Target, a bacterial GTP cyclohydrolase: MFLIELTYIRDLAYIDSLLRAHNAFLQQHYDAGHFLFSGRKVPREGGLIVANFSSLQAAHEAIQQDPFYQYGAAEYRFIEFAPTRVHPDAQQQFEHVVNNN

Starting design, a 67-residue minibinder: SKEEIIAAFKELLDKYVDLGLALTALINKVGGSDPKLKAKLLAARKGVIKSHPKAYEAKKKFKKENN

Predicted complex (target, then binder):
Amino acid sequence: MFLIELTYIRDLAYIDSLLRAHNAFLQQHYDAGHFLFSGRKVPREGGLIVANFSSLQAAHEAIQQDPFYQYGAAEYRFIEFAPTRVHPDAQQQFEHVVNNN
Amino acid sequence: SKEEIIAAFKELLDKYVDLGLALTALINKVGGSDPKLKAKLLAARKGVIKSHPKAYEAKKKFKKENN
Repeated sequence: MFLIELTYIRDLAYIDSLLRAHNAFLQQHYDAGHFLFSGRKVPREGGLIVANFSSLQAAHEAIQQDPFYQYGAAEYRFIEFAPTRVHPDAQQQFEHVVNNN
Repeated sequence: SKEEIIAAFKELLDKYVDLGLALTALINKVGGSDPKLKAKLLAARKGVIKSHPKAYEAKKKFKKENN
């Protein structure tokens, strides 16, 4: 799994001008089962996406479809991690990506 | 009016976003079936991607100079 960190490098008014297209990109990957949850940083300096991709290359290829990437509005950091624990209330949702070793 | 021009800039920026999305959809449908057409569409999208921030900066400058 991947934690994808976005850091805005343009002002928020410019980011807002791309938001509709960025949200369409997010929805495509939620529908495909790639994105599990995401949100804005507090303060609003970027975002975080928790994503299930088979490789770093697959994650990079998906991000090339992001309008924030295409328009040079954000920088991206990729952290791969292996989930080993999940809260019991979310067990059924994440059972397929969690390894309890 | 100033307000009308600012609204027209916002409309222009939205149209650049829509054009970029339409070009991406067309590029995806072409895929590898016609590499020459795909290359022309990618060049067209690159032009849209370059134009959007220029239009944004023009709007910002207009607002600053007419405040």

The site on the target is mostly helical, running through A13, Y14, S17, L18, R20 and A21 and through Q65, P67, Q70 and Y71, with R10, D11 and D66 in loops. All structures and changes in binding described here come from computation, not from measurement.

The binder's first helix pairs D18 with target R20 and rests L21 on target A21. Its second helix sets I49, H52, P53 and Y56 along a surface that includes target Y14 and Y71, while E57 and K60 form salt bridges with target R10 and D11. Each candidate edits the running best and is compared with it.

The first candidate is P53D, at a second-helix proline that packs on target Y14. It is predicted to be strongly advantageous and becomes the running best. The aspartate keeps that packing and adds a hydrogen bond to the tyrosine. Elsewhere, binder N28 and R45 reach target Q65 and Q70, while binder H52 gives up some contact. The new bond probably helps, and removing a proline may also relieve strain in the helix.

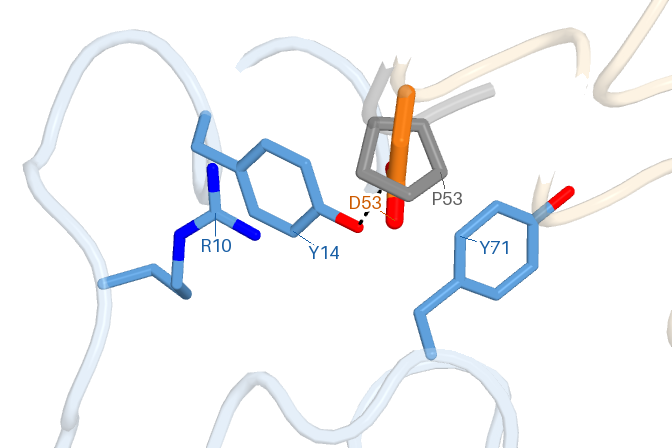
P53D beside target R10, Y14 and Y71, with the old side chain in gray, the new one in orange and target residues in blue. Here and below, any dashes link polar atoms that lie close in one sampled model; a bond that most other predictions lack is treated as absent in the text.

Y56H replaces a second-helix tyrosine that hydrogen-bonds to target D11 and the backbone of Y14, and packs on A13 and Y14. The prediction is that this is damaging. Histidine keeps the packing but makes neither bond, likely because it is too short, and binder E57 loses its salt bridge to target R10.

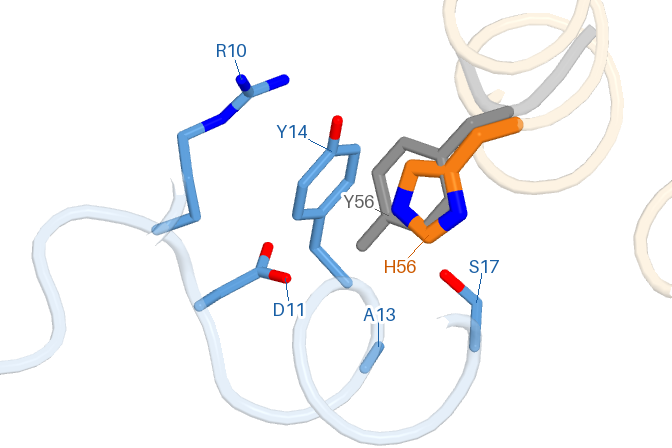
Y56H with target R10, D11, A13, Y14 and S17.

N28H+E57D alters a first-helix hydrogen bond to target Q65 and the second-helix salt bridge to target R10. Together the edits are predicted to be damaging. Both new side chains only graze their partners. Aspartate keeps the charge but has less reach, which may matter, though either edit could be responsible.

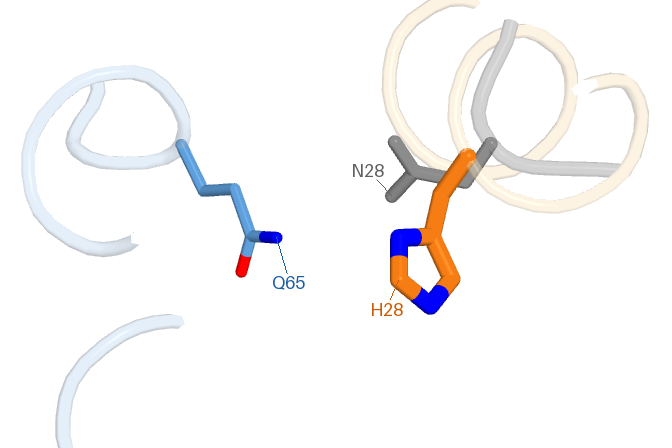
N28H with target Q65.

D14E lengthens a first-helix acid that just brushes target R20. This candidate is predicted to be damaging. Glutamate gets no firmer hold on the arginine. Binder T24 gains a hydrogen bond to target Q70 as binder N28 loses its bond to Q65, but the contacts offer no clear explanation.

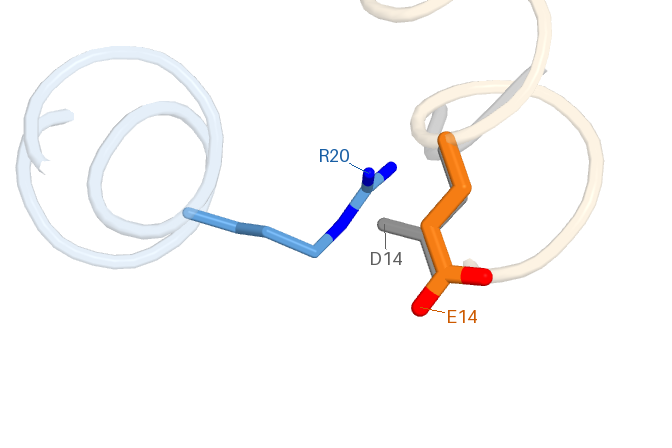
D14E with target R20.

L21V shortens the first-helix leucine lying against target A21. It is predicted to be tolerated, with about the same binding, so the running best stays. Valine scarcely reaches the alanine, and binder T24 again bonds to target Q70. The leucine's packing may contribute little, or the new bond may compensate.

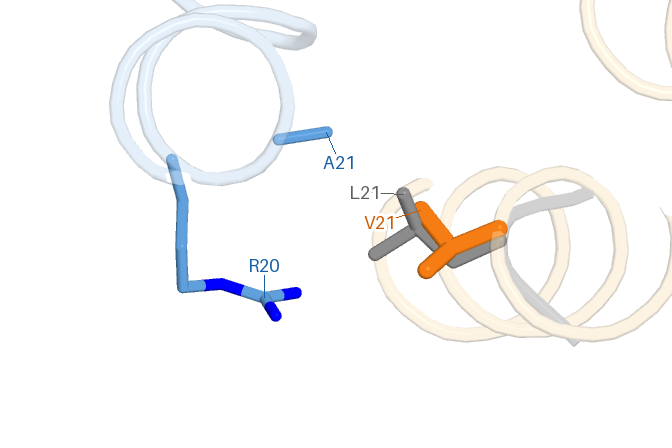
L21V with target R20 and A21.

T24V swaps a hydroxyl for a methyl at a first-helix threonine in light contact with target Q65 and Q70. The modelled effect is severely damaging. Valine has no lasting contact with the target, and binder N28 loses its bond to Q65. A polar group may be needed beside these glutamines.

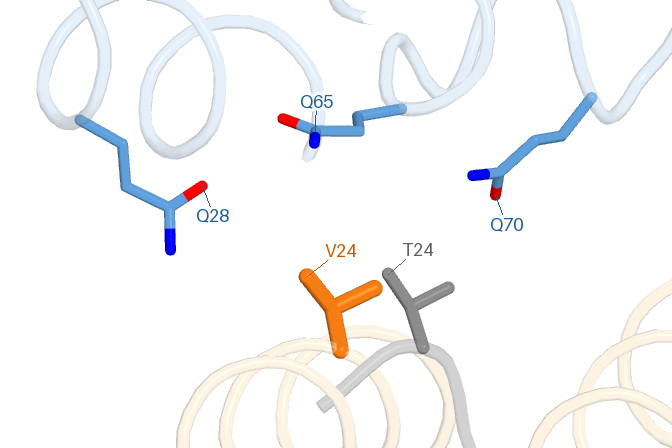
T24V with target Q28, Q65 and Q70.

T24N puts an amide in place of the same threonine, next to target Q65 and Q70. Binding is predicted to be essentially unchanged, and the edit is not kept. Asparagine hydrogen-bonds to Q70, which supports a preference for polarity here. Binder N28 loses its bond this time too, so that loss alone is unlikely to explain the valine result.

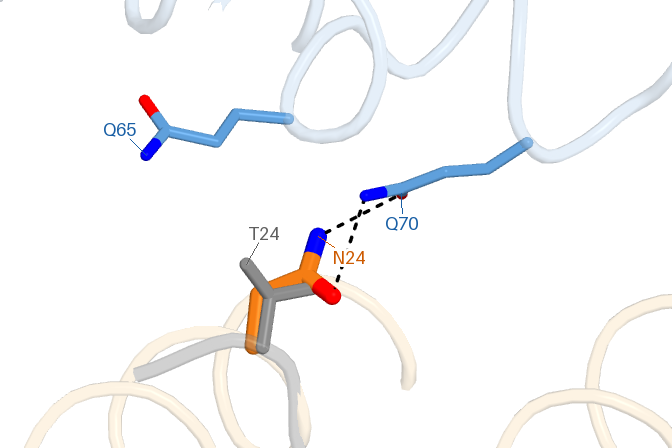
T24N with target Q65 and Q70.

T24N+I49T combines that asparagine with an edit to the second-helix isoleucine that packs on target Q70 and Y71. The pair is predicted to be highly damaging. Binder N24 still bonds to Q70, but T49 packs only on Y71. Since T24N alone is tolerated, the likely cause is the smaller, more polar threonine covering less of this surface.

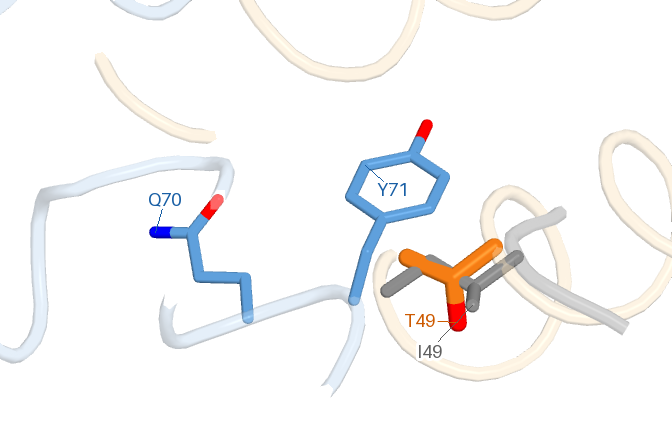
I49T with target Q70 and Y71.

N28L+I49E changes both the asparagine bonded to target Q65 and the isoleucine on target Q70 and Y71. This is predicted to be very damaging, and the binder can no longer be placed reliably, so its contacts cannot be read. Burying a charge at position 49 would plausibly be costly, but leucine also cannot make the asparagine's bond.

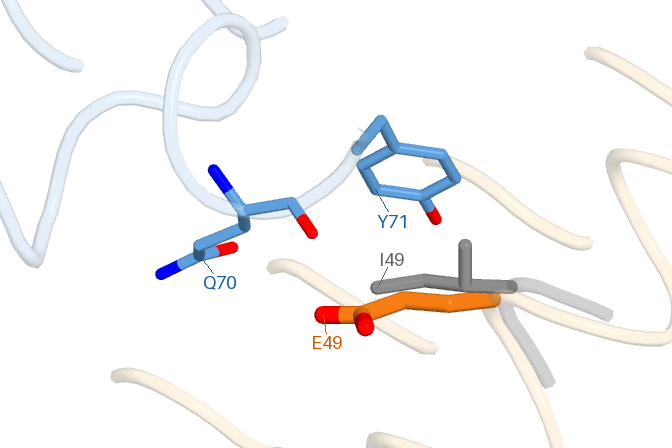
I49E with target Q70 and Y71.

D53V revisits the aspartate that packs on and hydrogen-bonds to target Y14. A heavily damaging effect is predicted. Valine retains the packing without the bond, much like the original proline. This suggests that the aspartate's polar group matters, although valine is also a poor helix former.

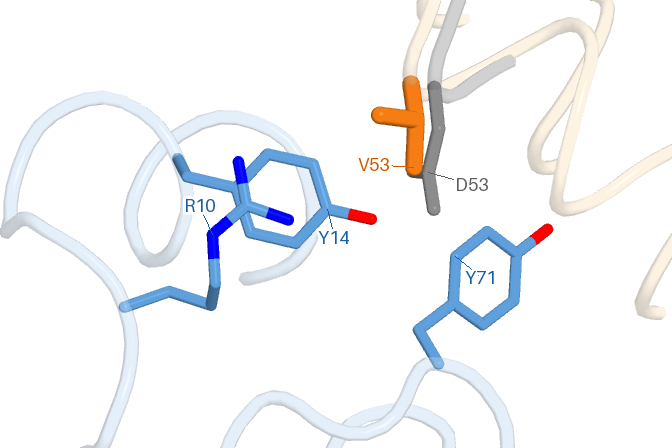
D53V with target R10, Y14 and Y71.

G20Y introduces a large ring at a first-helix glycine that has no persistent target contact. It is predicted to be advantageous, and the running best now carries P53D+G20Y. The tyrosine packs on target A21, P67, Q70 and Y71 and hydrogen-bonds to Q70. Binder D14 and V17 also engage target R20, and binder H52 bonds to target S17. Filling unused space apparently outweighs the contacts lost, which include those of binder N28 and R45.

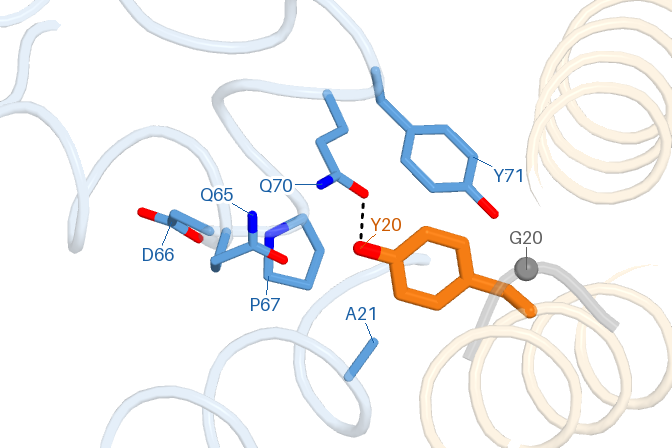
G20Y with target A21, Q65, D66, P67, Q70 and Y71.

Y56R replaces the tyrosine that bonds to target D11 and packs on A13 and Y14. The candidate is predicted to be strongly damaging. Despite its positive charge, arginine does not pair with D11. It stays on Y14, leaves A13 and bonds to target S17, while binder H52 loses hold of target S17 and L18. The flexible chain seems to disturb its neighbor without replacing the ring.

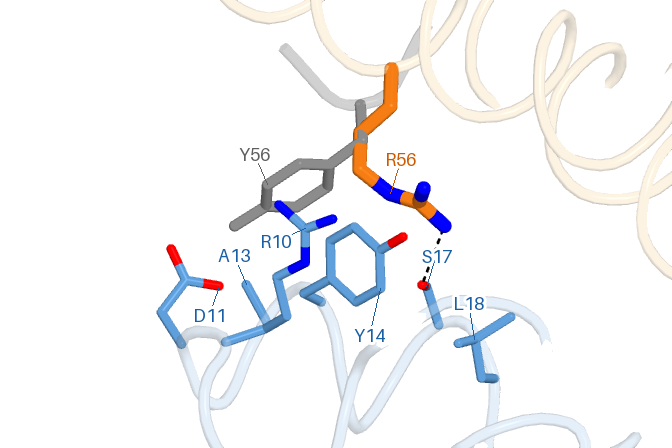
Y56R with target R10, D11, A13, Y14, S17 and L18.

Y56L offers a purely nonpolar side chain in place of that tyrosine on target D11, A13 and Y14. It too is predicted to be severely damaging. Leucine packs only on Y14, and binder E57 loses its salt bridge. Taken with histidine and arginine, this suggests the position needs both a ring and a hydroxyl that reaches D11.

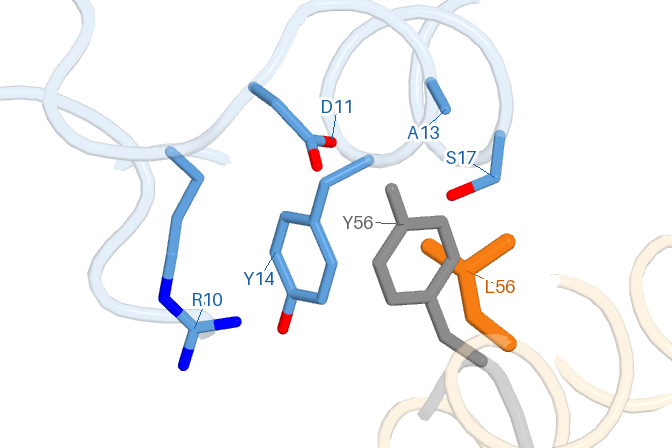
Y56L with target R10, D11, A13, Y14 and S17.

V17N+K60I edits a first-helix valine packed on target R20 and the second-helix lysine paired with target D11. The combination is predicted to be highly damaging. Asparagine bonds to the target backbone at S17 and A21, but isoleucine makes no stable contact. Binder Y20 loses its bond to target Q70, and binder D53 loses a salt bridge to target R10. Removing the lysine's charge or unsettling Y20 could each explain the result.

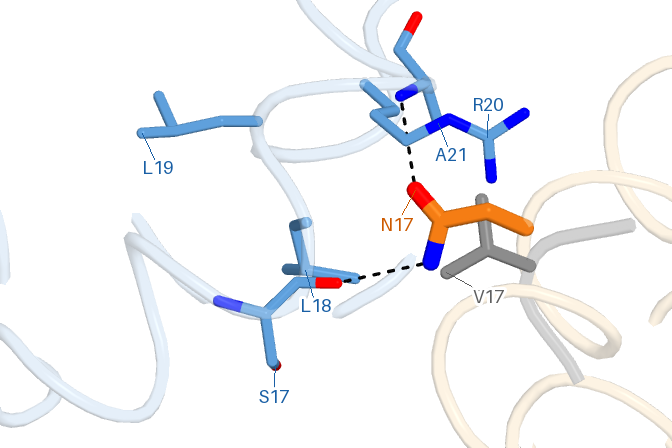
V17N with target S17, L18, L19, R20 and A21.

H52Y enlarges the second-helix histidine that bonds to target S17 and packs on S17, L18 and Y71. The predicted outcome is very damaging. Tyrosine still bonds to S17 and packs on target Y14, L18 and Y71, so the contacts do not explain the loss. Its hydroxyl may be awkward to accommodate.

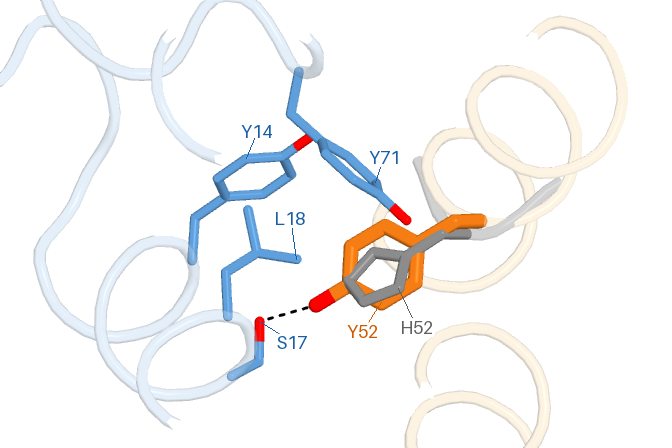
H52Y with target Y14, S17, L18 and Y71.

H52Q+Y56A removes the histidine ring against target S17, L18 and Y71 along with the tyrosine ring against target D11, A13 and Y14. This is predicted to be strongly damaging. Glutamine keeps only Y71, adding a hydrogen bond to it, and alanine touches only Y14. Lost packing and the missing D11 bond are likely causes, though the edits cannot be separated.

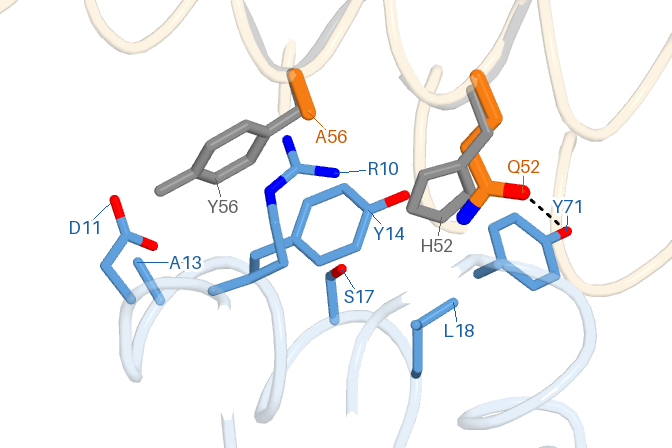
H52Q+Y56A with target R10, D11, A13, Y14, S17, L18 and Y71.

I49Y puts a ring where isoleucine packs on target Q70 and Y71. The edit is predicted to be severely damaging. The new tyrosine touches only Y71, and binder Y20 also stops packing on Q70, perhaps through crowding. With smaller threonine also faring poorly, this space seems to suit a medium-sized hydrophobic side chain.

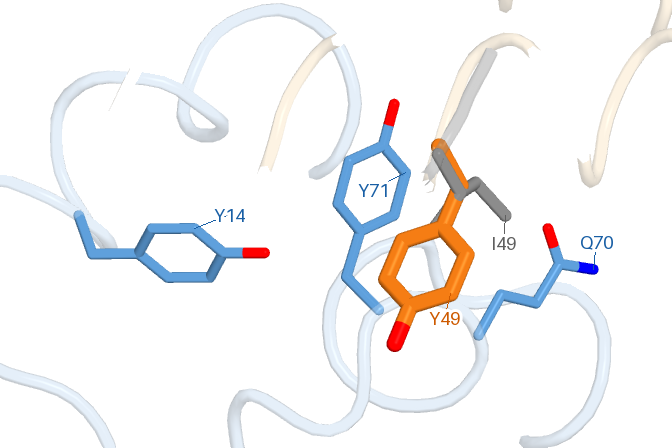
I49Y with target Y14, Q70 and Y71.

L19E+H52F changes a first-helix leucine with no regular target contact and the histidine on target S17, L18 and Y71. The pair is predicted to be advantageous and becomes the running best. Glutamate stays clear of the target, while phenylalanine gives up the hydrogen bond and packs on target Y14, S17, L18 and Y71. A ring without tyrosine's hydroxyl may fit this patch better, but neither edit is tested alone, and glutamate could help by changing the binder's surface charge.

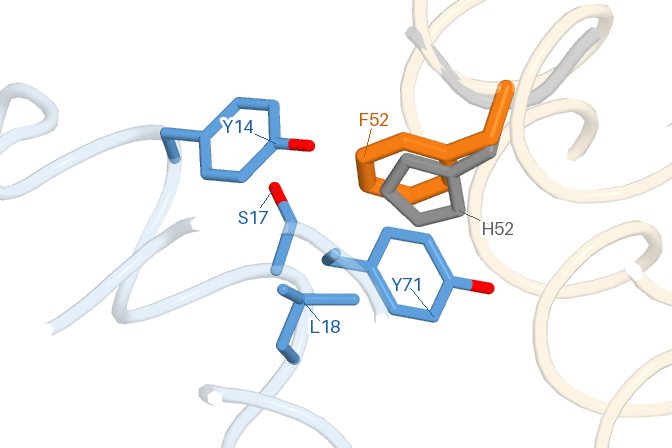
H52F with target Y14, S17, L18 and Y71.

The best design overall carries L19E+G20Y+H52F+P53D. It is predicted to bind far better than the start, with a confidently modelled interface.

Final design: SKEEIIAAFKELLDKYVDEYLALTALINKVGGSDPKLKAKLLAARKGVIKSFDKAYEAKKKFKKENN

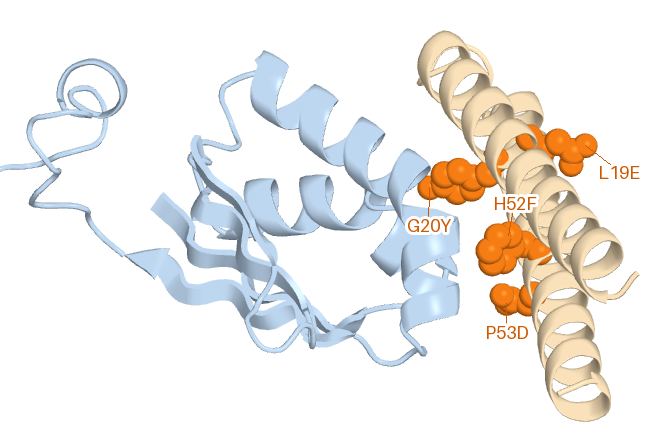
The final complex, with the target in pale blue, the binder in pale orange and side chains that differ from the start as orange spheres.

For this target, the predictions favor a closely fitted hydrophobic and aromatic center. On the binder, that means tyrosine at 20 over target P67, Q70 and Y71, isoleucine at 49 beside it, and phenylalanine at 52, seen only together with E19, between target Y14 and Y71. They also favor aspartate at 53 to bond with target Y14, and tyrosine at 56 to cover A13 and Y14 while reaching D11.

Around this center, the favored design matches the target's charges, with binder D14 and D18 at R20, E57 at R10 and K60 at D11. Binder position 24 appears to prefer a polar side chain, while 21 accepts leucine or valine. The predictions argue against replacing Y56, putting polar or bulky residues at 49, tyrosine at 52, valine at 24 or 53, or glutamate at 14. Shortening E57 or removing the charge of K60 also looks risky, although each is tried only alongside another edit.